Biochemist: The target is YdeE, a predicted transcriptional regulator from Bacillaceae.

Target sequence: MNTEVVLKEFNCIGIKNSCAFKDYPIEIPKTFDILHNRLNELQDKVKQTAALYEPGDKPGAEIIGTYYATAVVDNTTIVPEGMARKIIPSRKYARLTHIGEMATIGKSYDKISAWIIENGYSHDRDWIIELYGDNFDPGSPDSELEIYIPVK

Starting binder, a 90-residue minibinder: MLKEEIKRRIEKLPPEEREILERVIEKFGVEYTVEELLGILRDPDVIKELDEDEYVRLFRAVQNVMEDLGIDNFVIIRGAIAEALEQAKR

A model of the two together, with the target as the first chain:
């Protein structure tokens, strides 16, 4: 899959969580489990889910990060109790399809990051999105998800 | 061009960061590209070779070079987090 630059907006409803980056491997799946058990509370069939990663200043395993585990929705969907709407306005992203197990996603992040610099763009400090659709199966070598990195 | 800029930025690192990064580059035959240098942070063979303090210094070295090139630190961290997930499953 080739990397491309697109304009995209995200309209999402889901669960916000904050924890140390080192705990993301444990906490993110738990948050998505809660979301998946509650998808029936949304009015329309959910076709896509997304992880939304809040931009931060300082890297490190002990640094507290914030993310949302979300369903992609439209603006008419009613927000259930205990969930929040997160809208990320239209902006420019570099997009890459990750093919493979979720555990191998770091290779795709390396690839898209290199592509951005090599093609005259730079990373912009804003939300990073992983988008999961019909072909997402985190343990499968044929699984697909999309990475969106904000660029300028 | 980009390879030479990467080499120049490595040369400017603090000595302890430069030492660990150059040692890993030499031992593992790492190319001077963005993709390869990011990749060493998640390479299990590199991770197994280093103690915790050495890995932290390597991480900082790569991070400093990549920040100077305009790469967002969150991307660097997310690569490392994905590898941590794989290792935690073991």
């Amino acid at each position: 899959m080739n990397t491309e630059v697109v304009l995209k907006e995200f309209n999402c409803i889901g669960i916000k969580n904050s924890c140390a980056f080192k705990d993301y491997p444990i906490e993110i799946p738990k948050t998505f489990d809660i979301l998946h058990n509650r998808l029936n509370e949304l009015q329309d069939k959910v076709k896509q889910t997304a992880a939304l990663y809040e931009p931060g200043d300082k890297p490190g395993a002990e640094i507290i990060g914030t993310y949302y585990a979300t369903a992609v929705v439209d603006n008419t969907t009613i927000v259930p109790e205990g969930m929040a709407r997160k809208i990320i306005p239209s902006r420019k992203y570099a997009r890459l399809t990750h093919i493979g197990e979720m555990a191998t996603i770091g290779k795709s992040y390396d690839k898209i990051s290199a592509w951005i610099i090599e093609n005259g763009y730079s990373h912009d400090r804003d939300w990073i999105i992983e988008l999961y659709g019909d072909n997402f199966d985190p343990g499968s070598p044929d699984s697909e998800l999309e990475i969106y990195i904000p660029v300028k | 061009m980009l390879k030479e800029e990467i080499k120049r930025r490595i040369e400017k690192l603090p000595p302890e960061e430069r030492e660990i990064l150059e040692r890993v580059i030499e031992k593992f035959g790492v190319e001077y590209t963005v993709e390869e240098l990011l990749g060493i942070l998640r390479d299990p063979d590199v991770i197994k070779e280093l103690d915790e303090d050495e890995y932290v210094r390597l991480f900082r070295a790569v991070q400093n070079v990549m920040e100077d090139l305009g790469i967002d630190n969150f991307v660097i961290i997310r690569g490392a987090i994905a590898e941590a997930l794989e290792q935690a499953k073991r």

Structural biologist: Every structure and effect here is predicted, and none rests on a binding measurement.

Biochemist: What verdict would you give V34->Y, in the binder's third helix?

Structural biologist: Unfavourable; predicted binding goes down. Tyrosine rests on the target's A114, just as valine does. Elsewhere, binder D72 gains target I128 but loses H123, and binder L2 leaves target I117. The ring may be too bulky here. The starting design remains our template, the best so far.

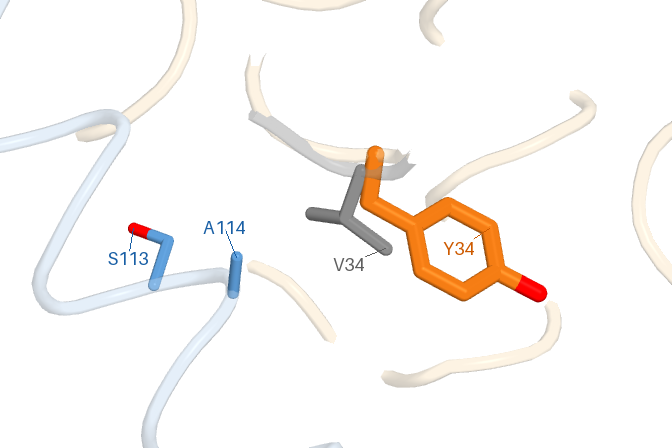
V34->Y beside target S113 and A114, with the old side chain gray, the new one orange and target residues blue. Each close-up shows one of several predicted models, with close polar atoms joined by dashes; the text goes by what most predictions agree on, which may be fewer bonds.

Biochemist: Would I regret ordering I77->F, in helix 6?

Structural biologist: Not really; predicted binding is about unchanged. Phenylalanine keeps isoleucine's contacts with target F21 and P59 and extends to G60 and A61. However, binder Q63 and I81 lose packing, which may cancel the gain. The template stays.

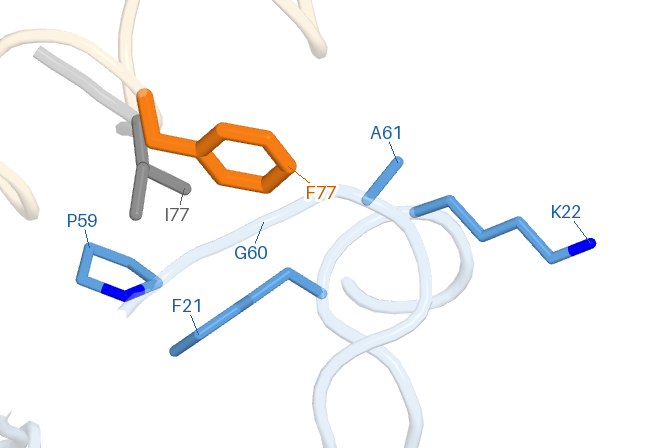
I77->F with target F21, P59, G60 and A61.

Biochemist: How does the L85->V variant, further along that helix, compare with the template?

Structural biologist: It is predicted to bind about as well, and isn't kept. Leucine lies against target P25, whereas the shorter valine makes no lasting contact, and binder I81 loses target Y24. Those contacts apparently contribute little in this design.

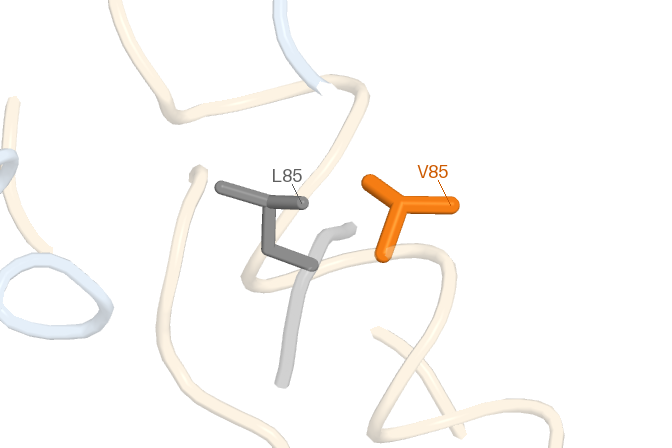
L85->V, with the old binder laid onto the new pose and no target residue near enough to draw.

Biochemist: Your verdict on L38->V, in helix 3?

Structural biologist: Unfavourable; modelled binding falls. Both side chains touch target D110, but binder D72 and V75 lose their packing on target H123. Valine branches right beside the backbone, which suits helices less well, so it may disturb how the binder sits.

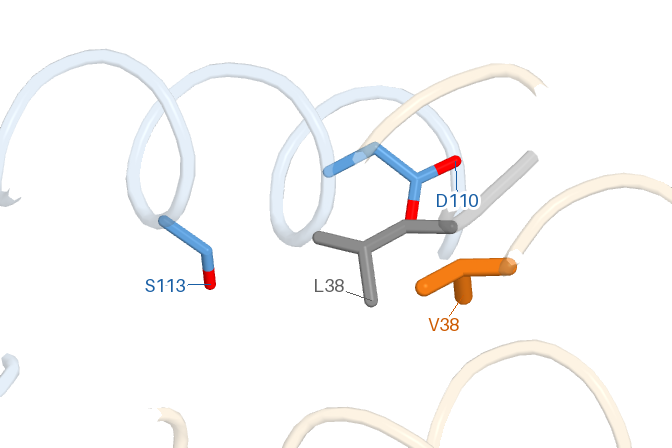
L38->V near target D110 and S113.

Biochemist: Is L69->F, in helix 5, an order I'd regret?

Structural biologist: Not really; computed binding hardly moves. Leucine only grazes target I117, while phenylalanine settles against it. That hydrophobic gain may be offset by binder D72 and V75 losing contact with target H123. We keep leucine.

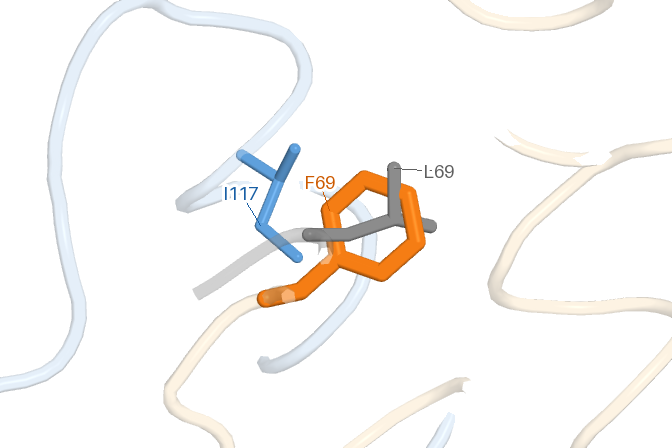
L69->F next to target I117.

Biochemist: Describe how E67->Y, also in helix 5, binds relative to the template.

Structural biologist: More tightly, by prediction. Glutamate has no stable partner on the target. Tyrosine packs against the target's D57, K58 and R125 and hydrogen-bonds to the D57 backbone, while its own backbone bonds to R125. Binder N73 gains a bond to the target's K58 backbone, although D72 and V75 lose target H123. A ring with a polar tip probably suits these loops, offering both packing and hydrogen bonding. This variant becomes the template.

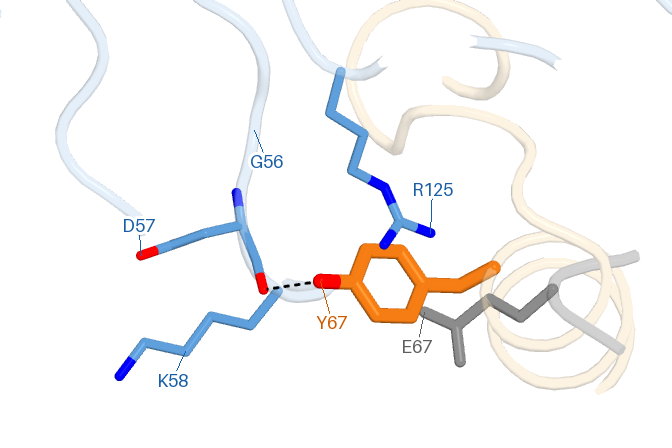
E67->Y among target G56, D57, K58 and R125.

Biochemist: What's the verdict on D72->R, in the loop before helix 6?

Structural biologist: Unfavourable; predicted binding drops. Aspartate touches target P55 and I128 and hydrogen-bonds to the G56 backbone. Arginine bonds instead to the backbones of Y53, E54 and D126 and forms a salt bridge with D57. But binder Y67 loses its hold on D57, so arginine may be displacing a more useful interaction.

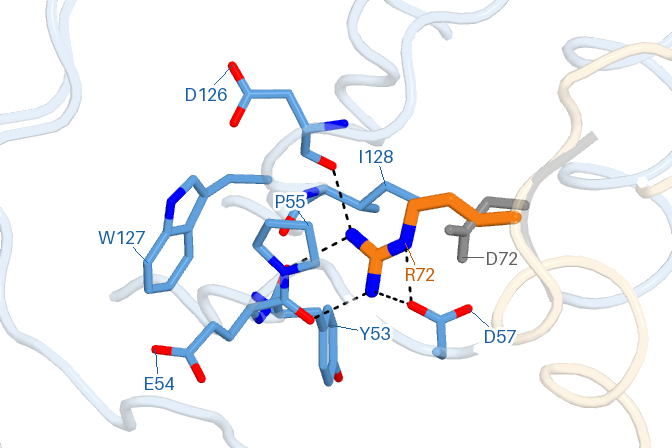
D72->R with target Y53, E54, P55, D57 and D126.

Biochemist: Would I be sorry to order R78->T, in helix 6?

Structural biologist: Probably; binding is predicted to worsen. Arginine lies along target I105 and Y109 and forms a salt bridge with E130. Threonine loses all of that and merely brushes F21, Y24 and P25. The site seems to need both reach and positive charge, though this mutation cannot separate them.

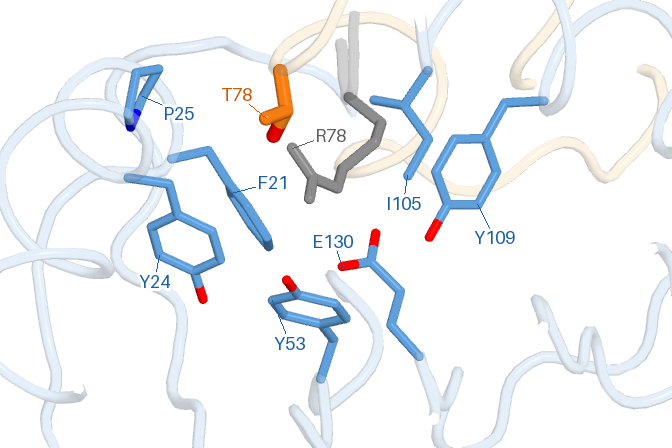
R78->T with target F21, Y24, P25, I105, Y109 and E130.

Biochemist: How does N73->Q, at the start of helix 6, compare?

Structural biologist: It binds more weakly than the template in the model. Glutamine still touches target G56, K58 and P59, but lacks asparagine's hydrogen bond to the K58 backbone. Binder Y67 also loses its packing on K58. The extra methylene probably puts the amide out of position.

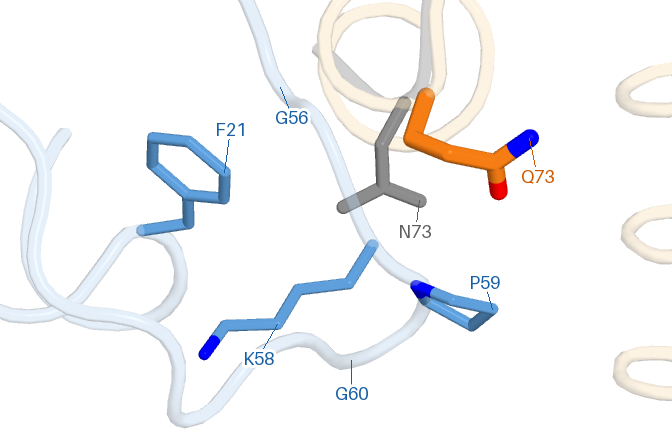
N73->Q beside target G56, K58 and P59.

Biochemist: What verdict does the loop mutation D72->Q get?

Structural biologist: Neutral; predicted binding is essentially flat. Glutamine keeps target P55 and I128, adds R125, and trades the G56 backbone bond for bonds to the D124 and D126 backbones. Binder N73 shifts its bond from target K58 to G60. Negative charge therefore seems dispensable, and unlike arginine, glutamine leaves binder Y67 in place. Aspartate stays.

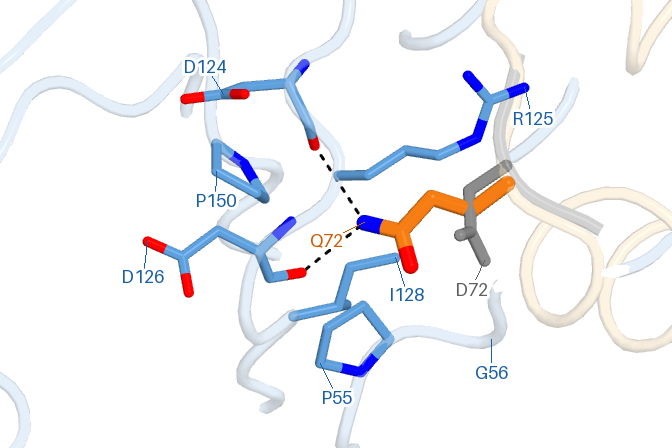
D72->Q with target P55, G56, D124, R125, D126 and I128.

Biochemist: Back in helix 3, would I regret L38->N?

Structural biologist: Not really; expected binding is much the same. Asparagine touches target D110 as leucine does, and adds a hydrogen bond to it. Both branch further from the backbone than valine, so shape may matter more here than hydrophobicity. The template keeps leucine.

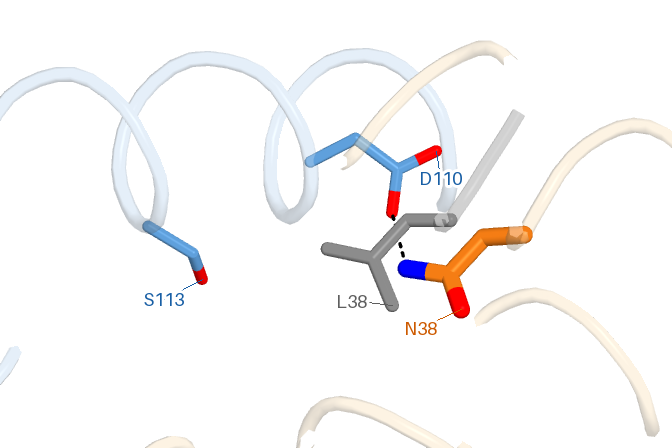
L38->N near target D110 and S113.

Biochemist: Describe the I77->M variant, in helix 6, against the template.

Structural biologist: It is predicted to bind more tightly. Either side chain rests on target F21, so the direct contact doesn't explain it. Nearby, binder F74 gains target F21, and binder V75 gains target H123 and I128. Flexible methionine may let the helix settle better than isoleucine or the rigid phenylalanine does, although phenylalanine was judged on an earlier template. This is the new template.

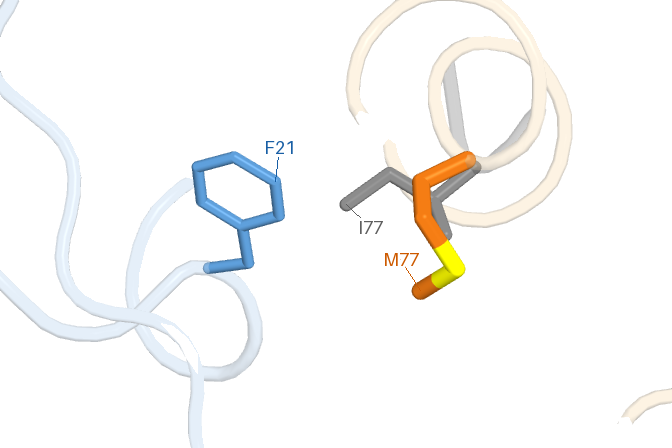
I77->M against target F21.

Biochemist: And your verdict on V75->Y, in the same helix?

Structural biologist: Unfavourable; computed binding declines. Tyrosine touches the same target residues as valine: Y109, H123, I128 and I149. Despite new contacts elsewhere, binder Y67 loses packing on target D57, and binder N73 on G56 and P59. Valine probably fills this pocket already, so a ring would shift the helix.

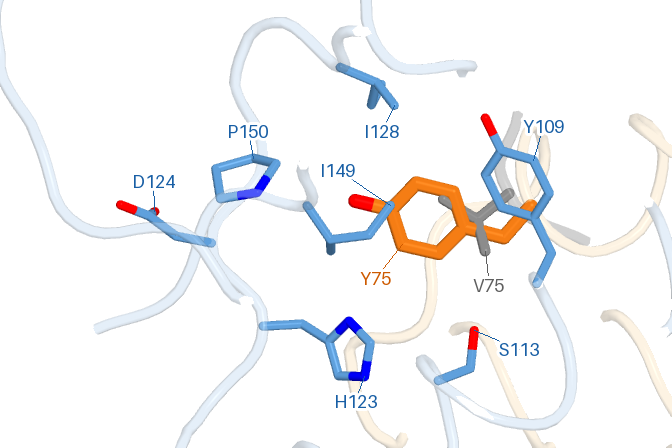
V75->Y among target Y109, H123, I128 and I149.

Biochemist: Is L85->I, near the end of helix 6, something I'd regret?

Structural biologist: No, it improves predicted binding. In this template leucine touches target P25 and P29, and isoleucine keeps both while adding I28. Its shape seems to fit this hydrophobic patch better, whereas the shorter valine fell out of reach in the starting design. We carry it forward.

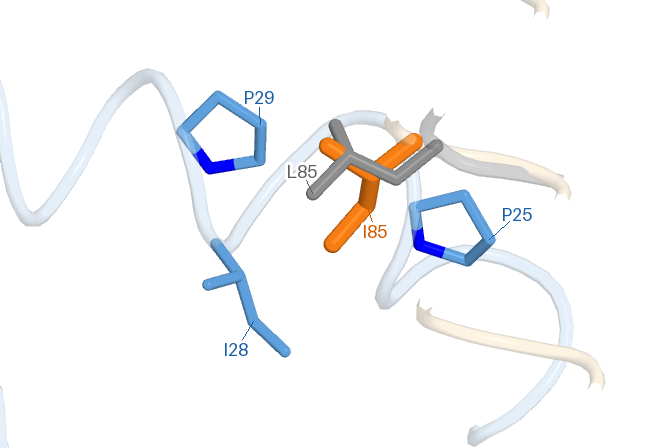
L85->I against target P25, I28 and P29.

Biochemist: How does I71->L, in the loop before helix 6, compare with that template?

Structural biologist: It is modelled to bind more weakly. Leucine keeps target S113 and I117 and gains a backbone bond to R125, but loses isoleucine's contact with H123. Binder V75 loses H123 too, and binder Y67 gives up packing on target K58 and P59 while bonding to R125. Isoleucine's branching may help hold the loop in place, so it stays.

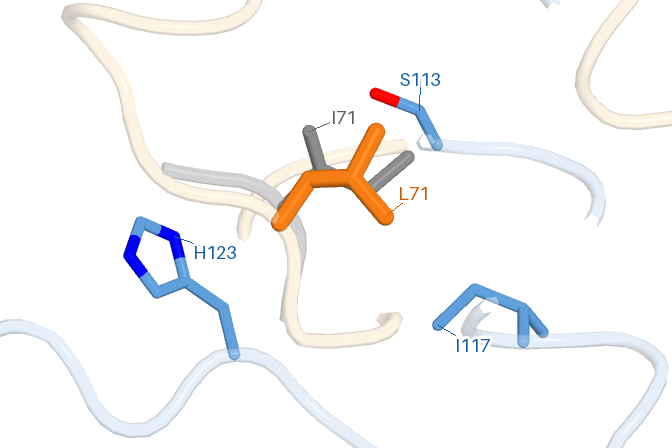
I71->L with target S113, I117 and H123.

Biochemist: Which design comes out best overall?

Structural biologist: The one combining E67->Y, I77->M and L85->I. It is predicted to bind far better than the start, with a confidently modelled interface.

Final sequence: MLKEEIKRRIEKLPPEEREILERVIEKFGVEYTVEELLGILRDPDVIKELDEDEYVRLFRAVQNVMYDLGIDNFVIMRGAIAEAIEQAKR

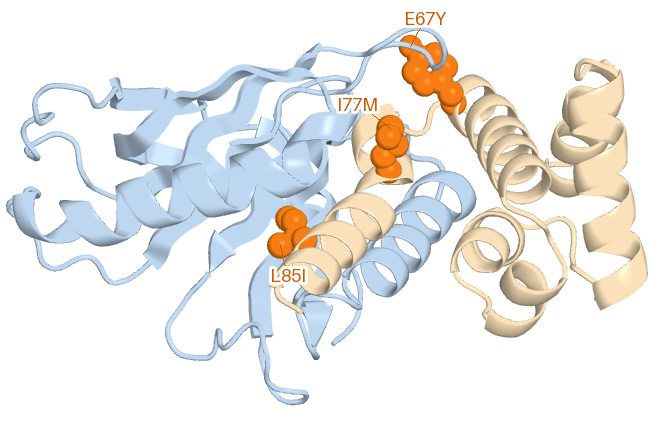
The whole final complex, with the target pale blue, the binder pale orange and side chains that differ from the start as orange spheres.

Biochemist: So what does this target want from a binder?

Structural biologist: The predictions favour a closely fitted, largely hydrophobic face on helix 6. Binder F74, which was never varied, and flexible M77 meet target F21. Compact V75 sits among target Y109, H123, I128 and I149, and I85 covers target P25, I28 and P29. Long, positive R78 reaches target E130.

Next to that face, they favour tyrosine at binder position 67 against the target's D57 to P59 loop and R125, isoleucine at 71 against target H123, and a short amide at 73. Binder position 72 accepts aspartate or glutamine, and 38 accepts leucine or asparagine.

They disfavour tyrosine at 34 or 75, valine at 38, leucine at 71, arginine at 72, glutamine at 73 and threonine at 78. New contacts alone are a poor guide, because a side chain that gains them can cost its neighbours theirs.